# Tuning an antibody Fv against a helix and strand of ExbD

The binder covered a patch of the biopolymer transporter ExbD from Actinomycetota made up of a short helix, a neighbouring strand and nearby loops. This surface mixed hydrophobic side chains with amides, carboxylates and exposed backbone.

Target sequence, possibly a single domain of the protein: MPERYDLRAMQYGPDPMMFFEDTFNRISAELNPGQEATVVVNPEKMNEPVAQIANLAEASGLSVIMVRETASDEAVIEVKKRAA

Starting antibody Fv: VH: DVQLQESGPSLVKPSQTLSLTCSVTGDSITSNAWSWIRKFPGNRLEYMGYVYPSGNAFYNPSLKSRISITRDTSKNQYYLDLNSVTTEDTATYYCANLNLDYWGQGTLVTVSA VL: DIVLTQSPATLSVTPGNSVSLSCRASQSVGKKLHWYQQKSHESPRLLIKAATERMSGIPSRFSGSGSGTDFTLSINSVETEDFGMYFCQQQHGVTWTFGGGTKLEIK

Predicted structure:
Amino acid sequence: MPERYDLRAMQYGPDPMMFFEDTFNRISAELNPGQEATVVVNPEKMNEPVAQIANLAEASGLSVIMVRETASDEAVIEVKKRAA
Amino acid sequence: DVQLQESGPSLVKPSQTLSLTCSVTGDSITSNAWSWIRKFPGNRLEYMGYVYPSGNAFYNPSLKSRISITRDTSKNQYYLDLNSVTTEDTATYYCANLNLDYWGQGTLVTVSA
Amino acid sequence: DIVLTQSPATLSVTPGNSVSLSCRASQSVGKKLHWYQQKSHESPRLLIKAATERMSGIPSRFSGSGSGTDFTLSINSVETEDFGMYFCQQQHGVTWTFGGGTKLEIK
């Protein structure tokens, strides 16, 4: 079953790119190769587009499967940890 | 220093597939996501879509059934295929990185019988 | 789609004078609004990101302001190399859109 990381209530800080870089590195370390996860973010808490945030997952060894914005304050990023 | 260069045919007939290549130098294409944009006659810009390092691509819904963006990491290139073109697809096509701060020089593609 | 309306369509100015270019969004884009310059036969050049952040190498006579739906690009003391097209672009939604452009030309 895909893991779920709901980050909407978290504080992204003054540098959301740094927050998400660190967060995707931690998520990647927690997942096994081939494991999927759903990451939920609040686009209203950052100036960066969700696609740019999702690209940080690619740098952390996660493949971005899906990016969808479901509400003004909710976007879903589906990822899969790449095989070792 | 990152540089992008579009290449492909300058003339395509209606109903054919428009196929373009973006060659990237100065960086690996696996270090970023990469975009295609076009500018129509009359200075209207349209964002077409982008591809992640993993090969997953995301498209402007207005193009969804006709567009494909792919990449070949061994050649450090990524590609645009636009199917079933009409004269309304005549435009200058640009490749760029995801954030649109590095652009290729653009290539004019004319769709004409 | 979020529609970006730029005004005026054409702005004629004598070098040395200052100008302001307007971009209005059909719905709020927060600060996810960017400004590009495109001269004849050149590619677009990113000037201002996130409404107010001037890119490295862009002269200080360029500045951006606004958030939500109303945005302005200001050019103080226009120079001859500034003539060309200016586009705004939003990255708020999943479909990124550009404004129709403002042509800055010599009076």

Binder residues are marked HC (heavy chain) or LC (light chain) and numbered sequentially along each chain, without an antibody numbering scheme. Each candidate was made from and compared with the parent, the best design up to that point. All structures and binding outcomes here were computed, not measured.

## 1. HC position 32

Mutating HC N to D at position 32 gave a higher predicted affinity. In CDR-H1, the asparagine had only grazed N55 on the target helix, whereas the aspartate hydrogen-bonded to it. A carboxylate is a strong acceptor for an amide NH, which probably outweighed the loss of contact between LC W96 and target P49. This candidate became the parent.

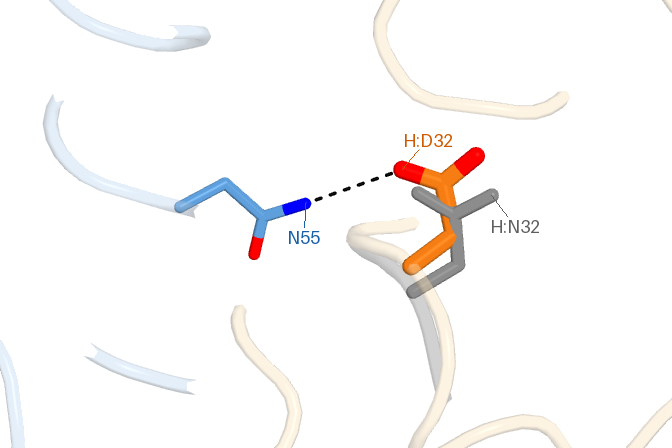
HC N to D at position 32 beside target N55, with the old side chain gray, the new one orange and the target blue. Throughout, dashed lines are the polar contacts of just the one model drawn; the text follows the consensus of the predictions, so the two can differ.

## 2. HC position 98

With HC L to I at position 98, predicted affinity was lower. The CDR-H3 leucine had rested against target A51 and Q52, but isoleucine reached only A51. Isoleucine branches closer to the backbone, and that shape apparently covered less of the helix. Leucine was retained.

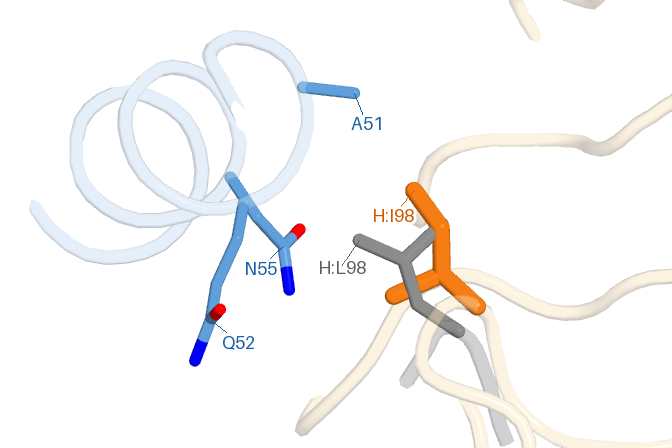
HC L to I at position 98, with target A51, Q52 and N55.

## 3. HC position 52 and LC position 32

HC Y to L at position 52, together with LC K to R at position 32, made predicted affinity far lower. The candidate had no reliable binding pose and was discarded. In the parent, HC Y52 hydrogen-bonded to the backbone of target A51 and lay against N55, E58 and V64. LC K32 bonded to the backbone of target P43 and lay along N47, E48 and P49. Losing the flat ring or enlarging the charged tip could each have disturbed an anchor.

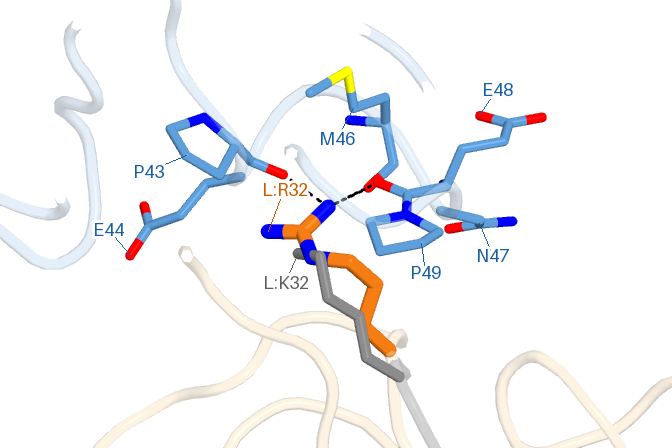
LC K to R at position 32, with target P43, E44 and M46 through P49.

## 4. HC position 56 and LC position 93

Predicted affinity was lower for the pairing of HC N to D at position 56 with LC G to H at position 93. HC N56 had hydrogen-bonded to the backbone of target V64, but aspartate, which lacks a side-chain donor, only brushed V64 and I65. The backbone bond from LC position 93 to target E69 also disappeared, as did contact between LC K31 and target N47. Any of these losses could have mattered, and the parent stood.

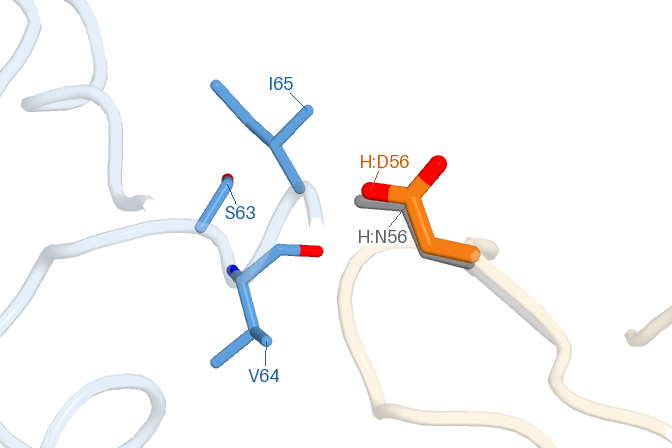
HC N to D at position 56, with target S63, V64 and I65.

## 5. HC position 33

The single mutation HC A to S at position 33 led to a much lower predicted affinity. Yet serine formed a hydrogen bond to target N55, which alanine had scarcely met. LC W96 also regained target P49, while LC K31 lost target N47. These contacts did not explain so large a drop. Alanine stayed.

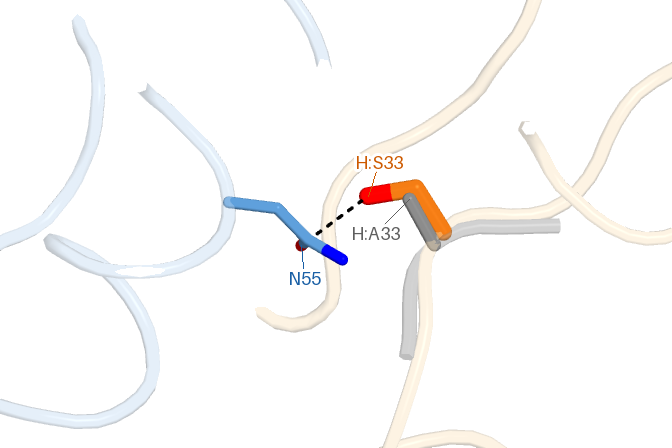
HC A to S at position 33, with target N55.

## 6. HC positions 32 and 50

Combining HC D to E at position 32 with HC Y to M at position 50 left predicted affinity far lower, with no dependable pose. The parent's HC D32 bonded to target N55, and HC Y50 sat against target A51. The longer acid may have overshot its partner, or flexible methionine may have replaced the ring poorly. Neither mutation was kept.

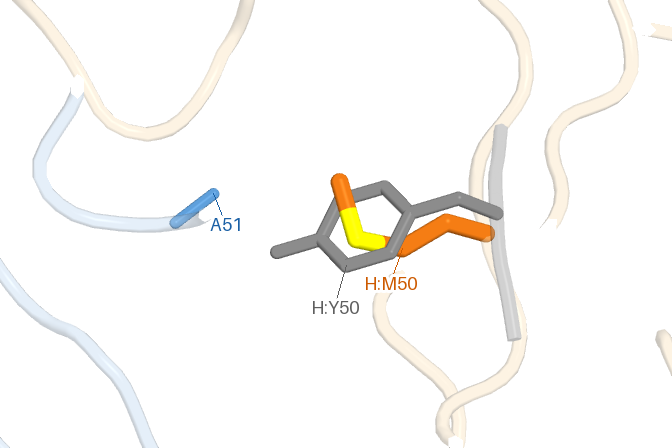
HC Y to M at position 50, with target A51.

## 7. HC positions 54 and 58

This candidate carried HC S to Q at position 54 and HC F to W at position 58, and its predicted affinity was much lower. It could not be placed on the target with confidence. HC S54 had bonded to target E58 through both backbone and hydroxyl while touching S63, and HC F58 had leaned on target M66. Both replacements were larger, so crowding was a plausible cause. The pair was dropped.

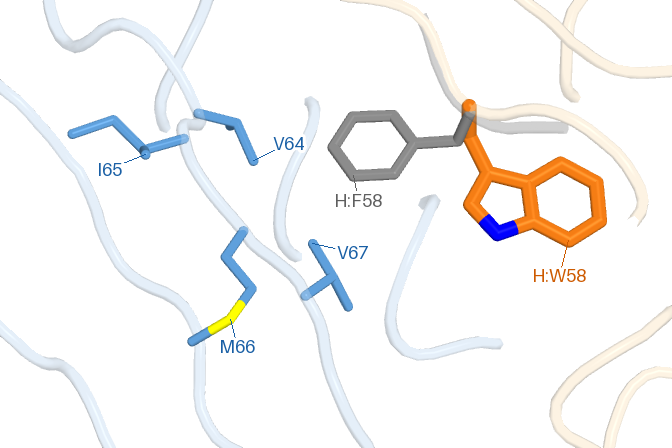
HC F to W at position 58, laid onto the parent's pose, with target V64 through V67.

## 8. HC position 52

On its own, HC K in place of Y at position 52 gave a far lower predicted affinity and no trustworthy pose. Although lysine might seem a good partner for target E58, it could not supply the broad face that tyrosine spread over target N55, E58 and V64. Shape therefore appeared to matter more here than opposite charge. The parent was unchanged.

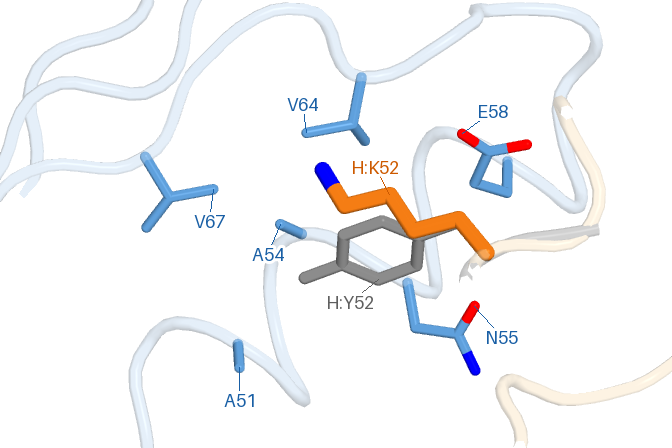
HC Y to K at position 52, laid onto the parent's pose, with target A51, A54, N55, E58, V64 and V67.

## 9. HC positions 52 and 53

For HC Y to R at position 52 with HC P to V at position 53, predicted affinity was far lower and the pose uncertain. Arginine put a charge where the ring had lain between the target's helix and strand. Valine replaced a proline that touched target E58 and probably stiffened CDR-H2. The two effects could not be separated, and both mutations were set aside.

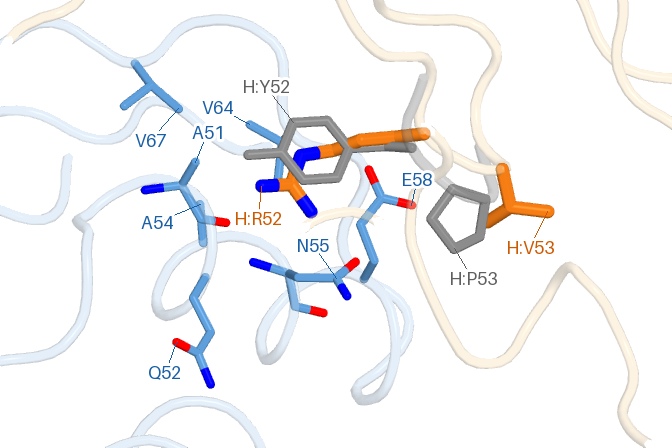
HC Y to R at position 52 and P to V at position 53, laid onto the parent's pose, with target residues including N55, E58 and V64.

## 10. HC positions 54 and 56

HC S to A at position 54 and HC N to S at position 56 together yielded a lower predicted affinity. Alanine kept the backbone bond to target E58 and the contact with target S63, but had no hydroxyl for the second bond to E58. HC S56 still bonded to the backbone of target V64. The missing hydroxyl was thus the likelier cause, though it was not tested alone. The parent was retained.

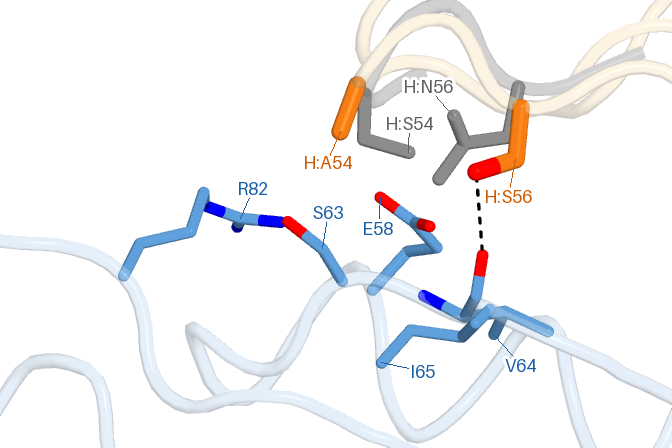
HC S to A at position 54 and N to S at position 56, with target E58, S63, V64, I65 and R82.

## 11. HC position 54 and LC position 93

When HC S to L at position 54 was joined by LC G to K at position 93, predicted affinity was far lower, and no convincing pose emerged. Leucine brought hydrocarbon bulk to the site where serine had bonded to target E58. Lysine added a long side chain where glycine's backbone had bonded to target E69. Either might have prevented a close approach, and neither was carried forward.

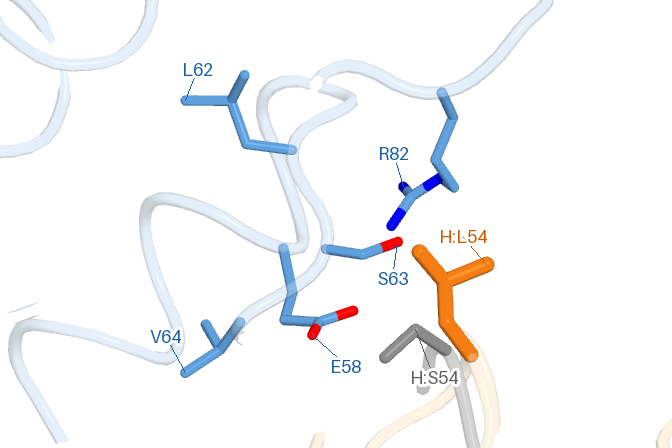
HC S to L at position 54, laid onto the parent's pose, with target E58, L62, S63, V64 and R82.

## 12. HC positions 50 and 53

The mutations HC Y to P at position 50 and HC P to N at position 53 produced a much lower predicted affinity. The binder adopted a different pose: HC position 50 moved from target A51 to P14, and HC position 53 left target E58 for a backbone hydrogen bond to N47. Adding one proline and removing another may have reshaped CDR-H2. The candidate was rejected.

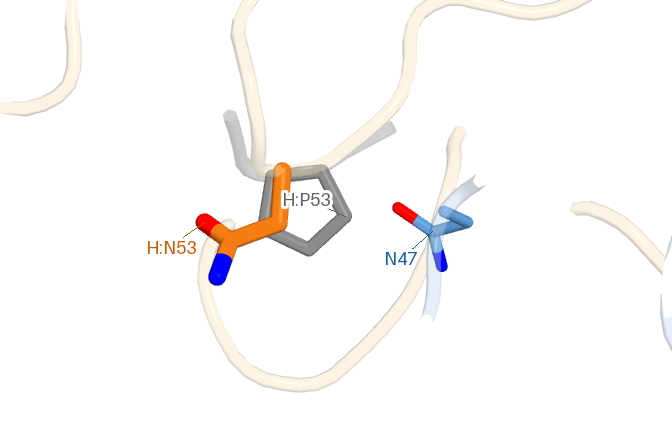
HC P to N at position 53 near target N47, with the parent laid onto the new pose.

## 13. HC position 52 and LC position 92

Predicted affinity was higher with HC Y to F at position 52 and LC H to K at position 92. Phenylalanine gave up the hydrogen bond to target A51, but kept N55, E58 and V64 and added A54 and V67. This suggested that the ring mattered more than its hydroxyl. LC K92 only skimmed target E69 and S72, although its charge may have helped near the glutamate. Both mutations entered the new parent, with their separate contributions unknown.

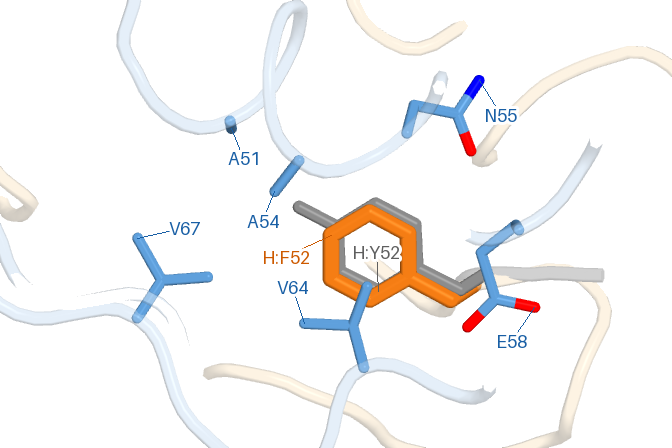
HC Y to F at position 52, with target A51, A54, N55, E58, V64 and V67.

## 14. HC position 58 and LC position 94

HC F to I at position 58, paired with LC V to L at position 94, resulted in a higher predicted affinity. HC F58 had contacted target M66 and V67, while isoleucine only grazed V67. LC L94 kept valine's contacts with target V67 and R68, and HC F52 gained target A51. Trimming one side chain while lengthening the other may have seated the binder better, but the contacts gave no clear answer. This candidate became the parent.

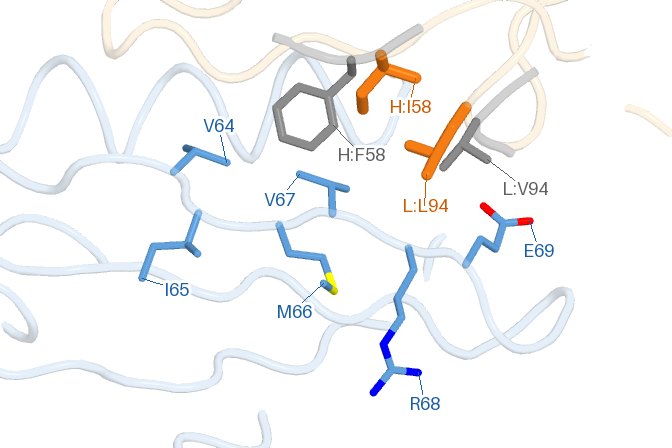
HC F to I at position 58 and LC V to L at position 94, with target V64 through E69.

## 15. LC position 93

After LC G to S at position 93, predicted affinity was lower. Like glycine, serine hardly met target E69. LC K92 gained a salt bridge to E69 and a bond to the backbone of target S72, and LC L94 reached E69. However, HC F52 lost target A51 and HC L98 lost target Q52. The gains at the edge apparently did not repay the losses on the helix, and glycine was kept.

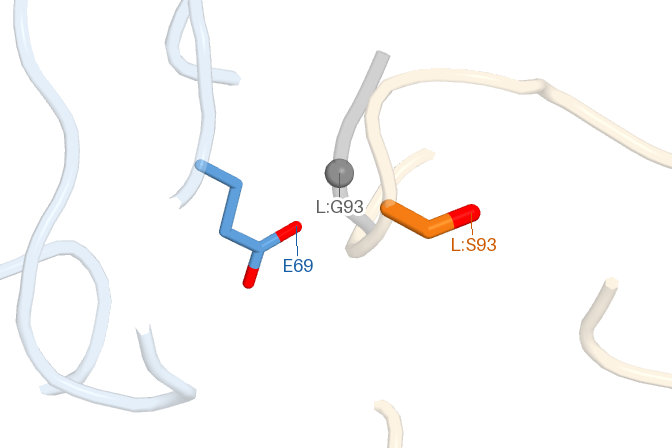
LC G to S at position 93, with target E69.

## The final design

Candidate 14 was the best overall, with a confidently modelled interface and a far higher predicted affinity than the starting Fv. It carried HC D32, HC F52, HC I58, LC K92 and LC L94.

Final sequence: VH: DVQLQESGPSLVKPSQTLSLTCSVTGDSITSDAWSWIRKFPGNRLEYMGYVFPSGNAIYNPSLKSRISITRDTSKNQYYLDLNSVTTEDTATYYCANLNLDYWGQGTLVTVSA VL: DIVLTQSPATLSVTPGNSVSLSCRASQSVGKKLHWYQQKSHESPRLLIKAATERMSGIPSRFSGSGSGTDFTLSINSVETEDFGMYFCQQQKGLTWTFGGGTKLEIK

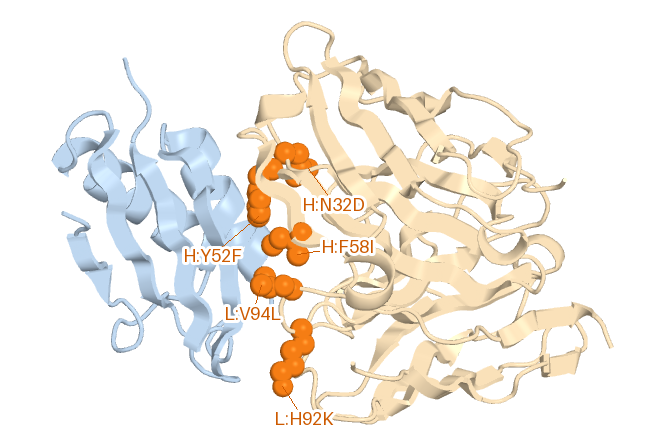
The whole final complex, with the target pale blue, the binder pale orange and side chains that differ from the start as orange spheres.

## What this target wanted from a binder

The predictions favored an aromatic ring at HC position 52, bridging target A51, A54 and N55 on the helix and V64 and V67 on the strand. HC Y50, HC L98 and LC W96 also surrounded target A51, while LC L94 covered target V67 and R68.

Around this core they favored short polar side chains: HC D32 for target N55, HC S54 for target E58 and HC N56 for the strand's backbone. HC N99 bonded to target Q52, and LC K32 to the backbone of target P43 and M46.

They disfavored lysine at HC position 52, isoleucine at HC position 98 and serine at HC position 33. Every replacement of LC G93 also fared worse, as did candidates that enlarged HC S54 or altered HC Y50 or P53, though most of that evidence came from paired mutations. An added hydrogen bond or salt bridge did not by itself ensure a higher predicted affinity.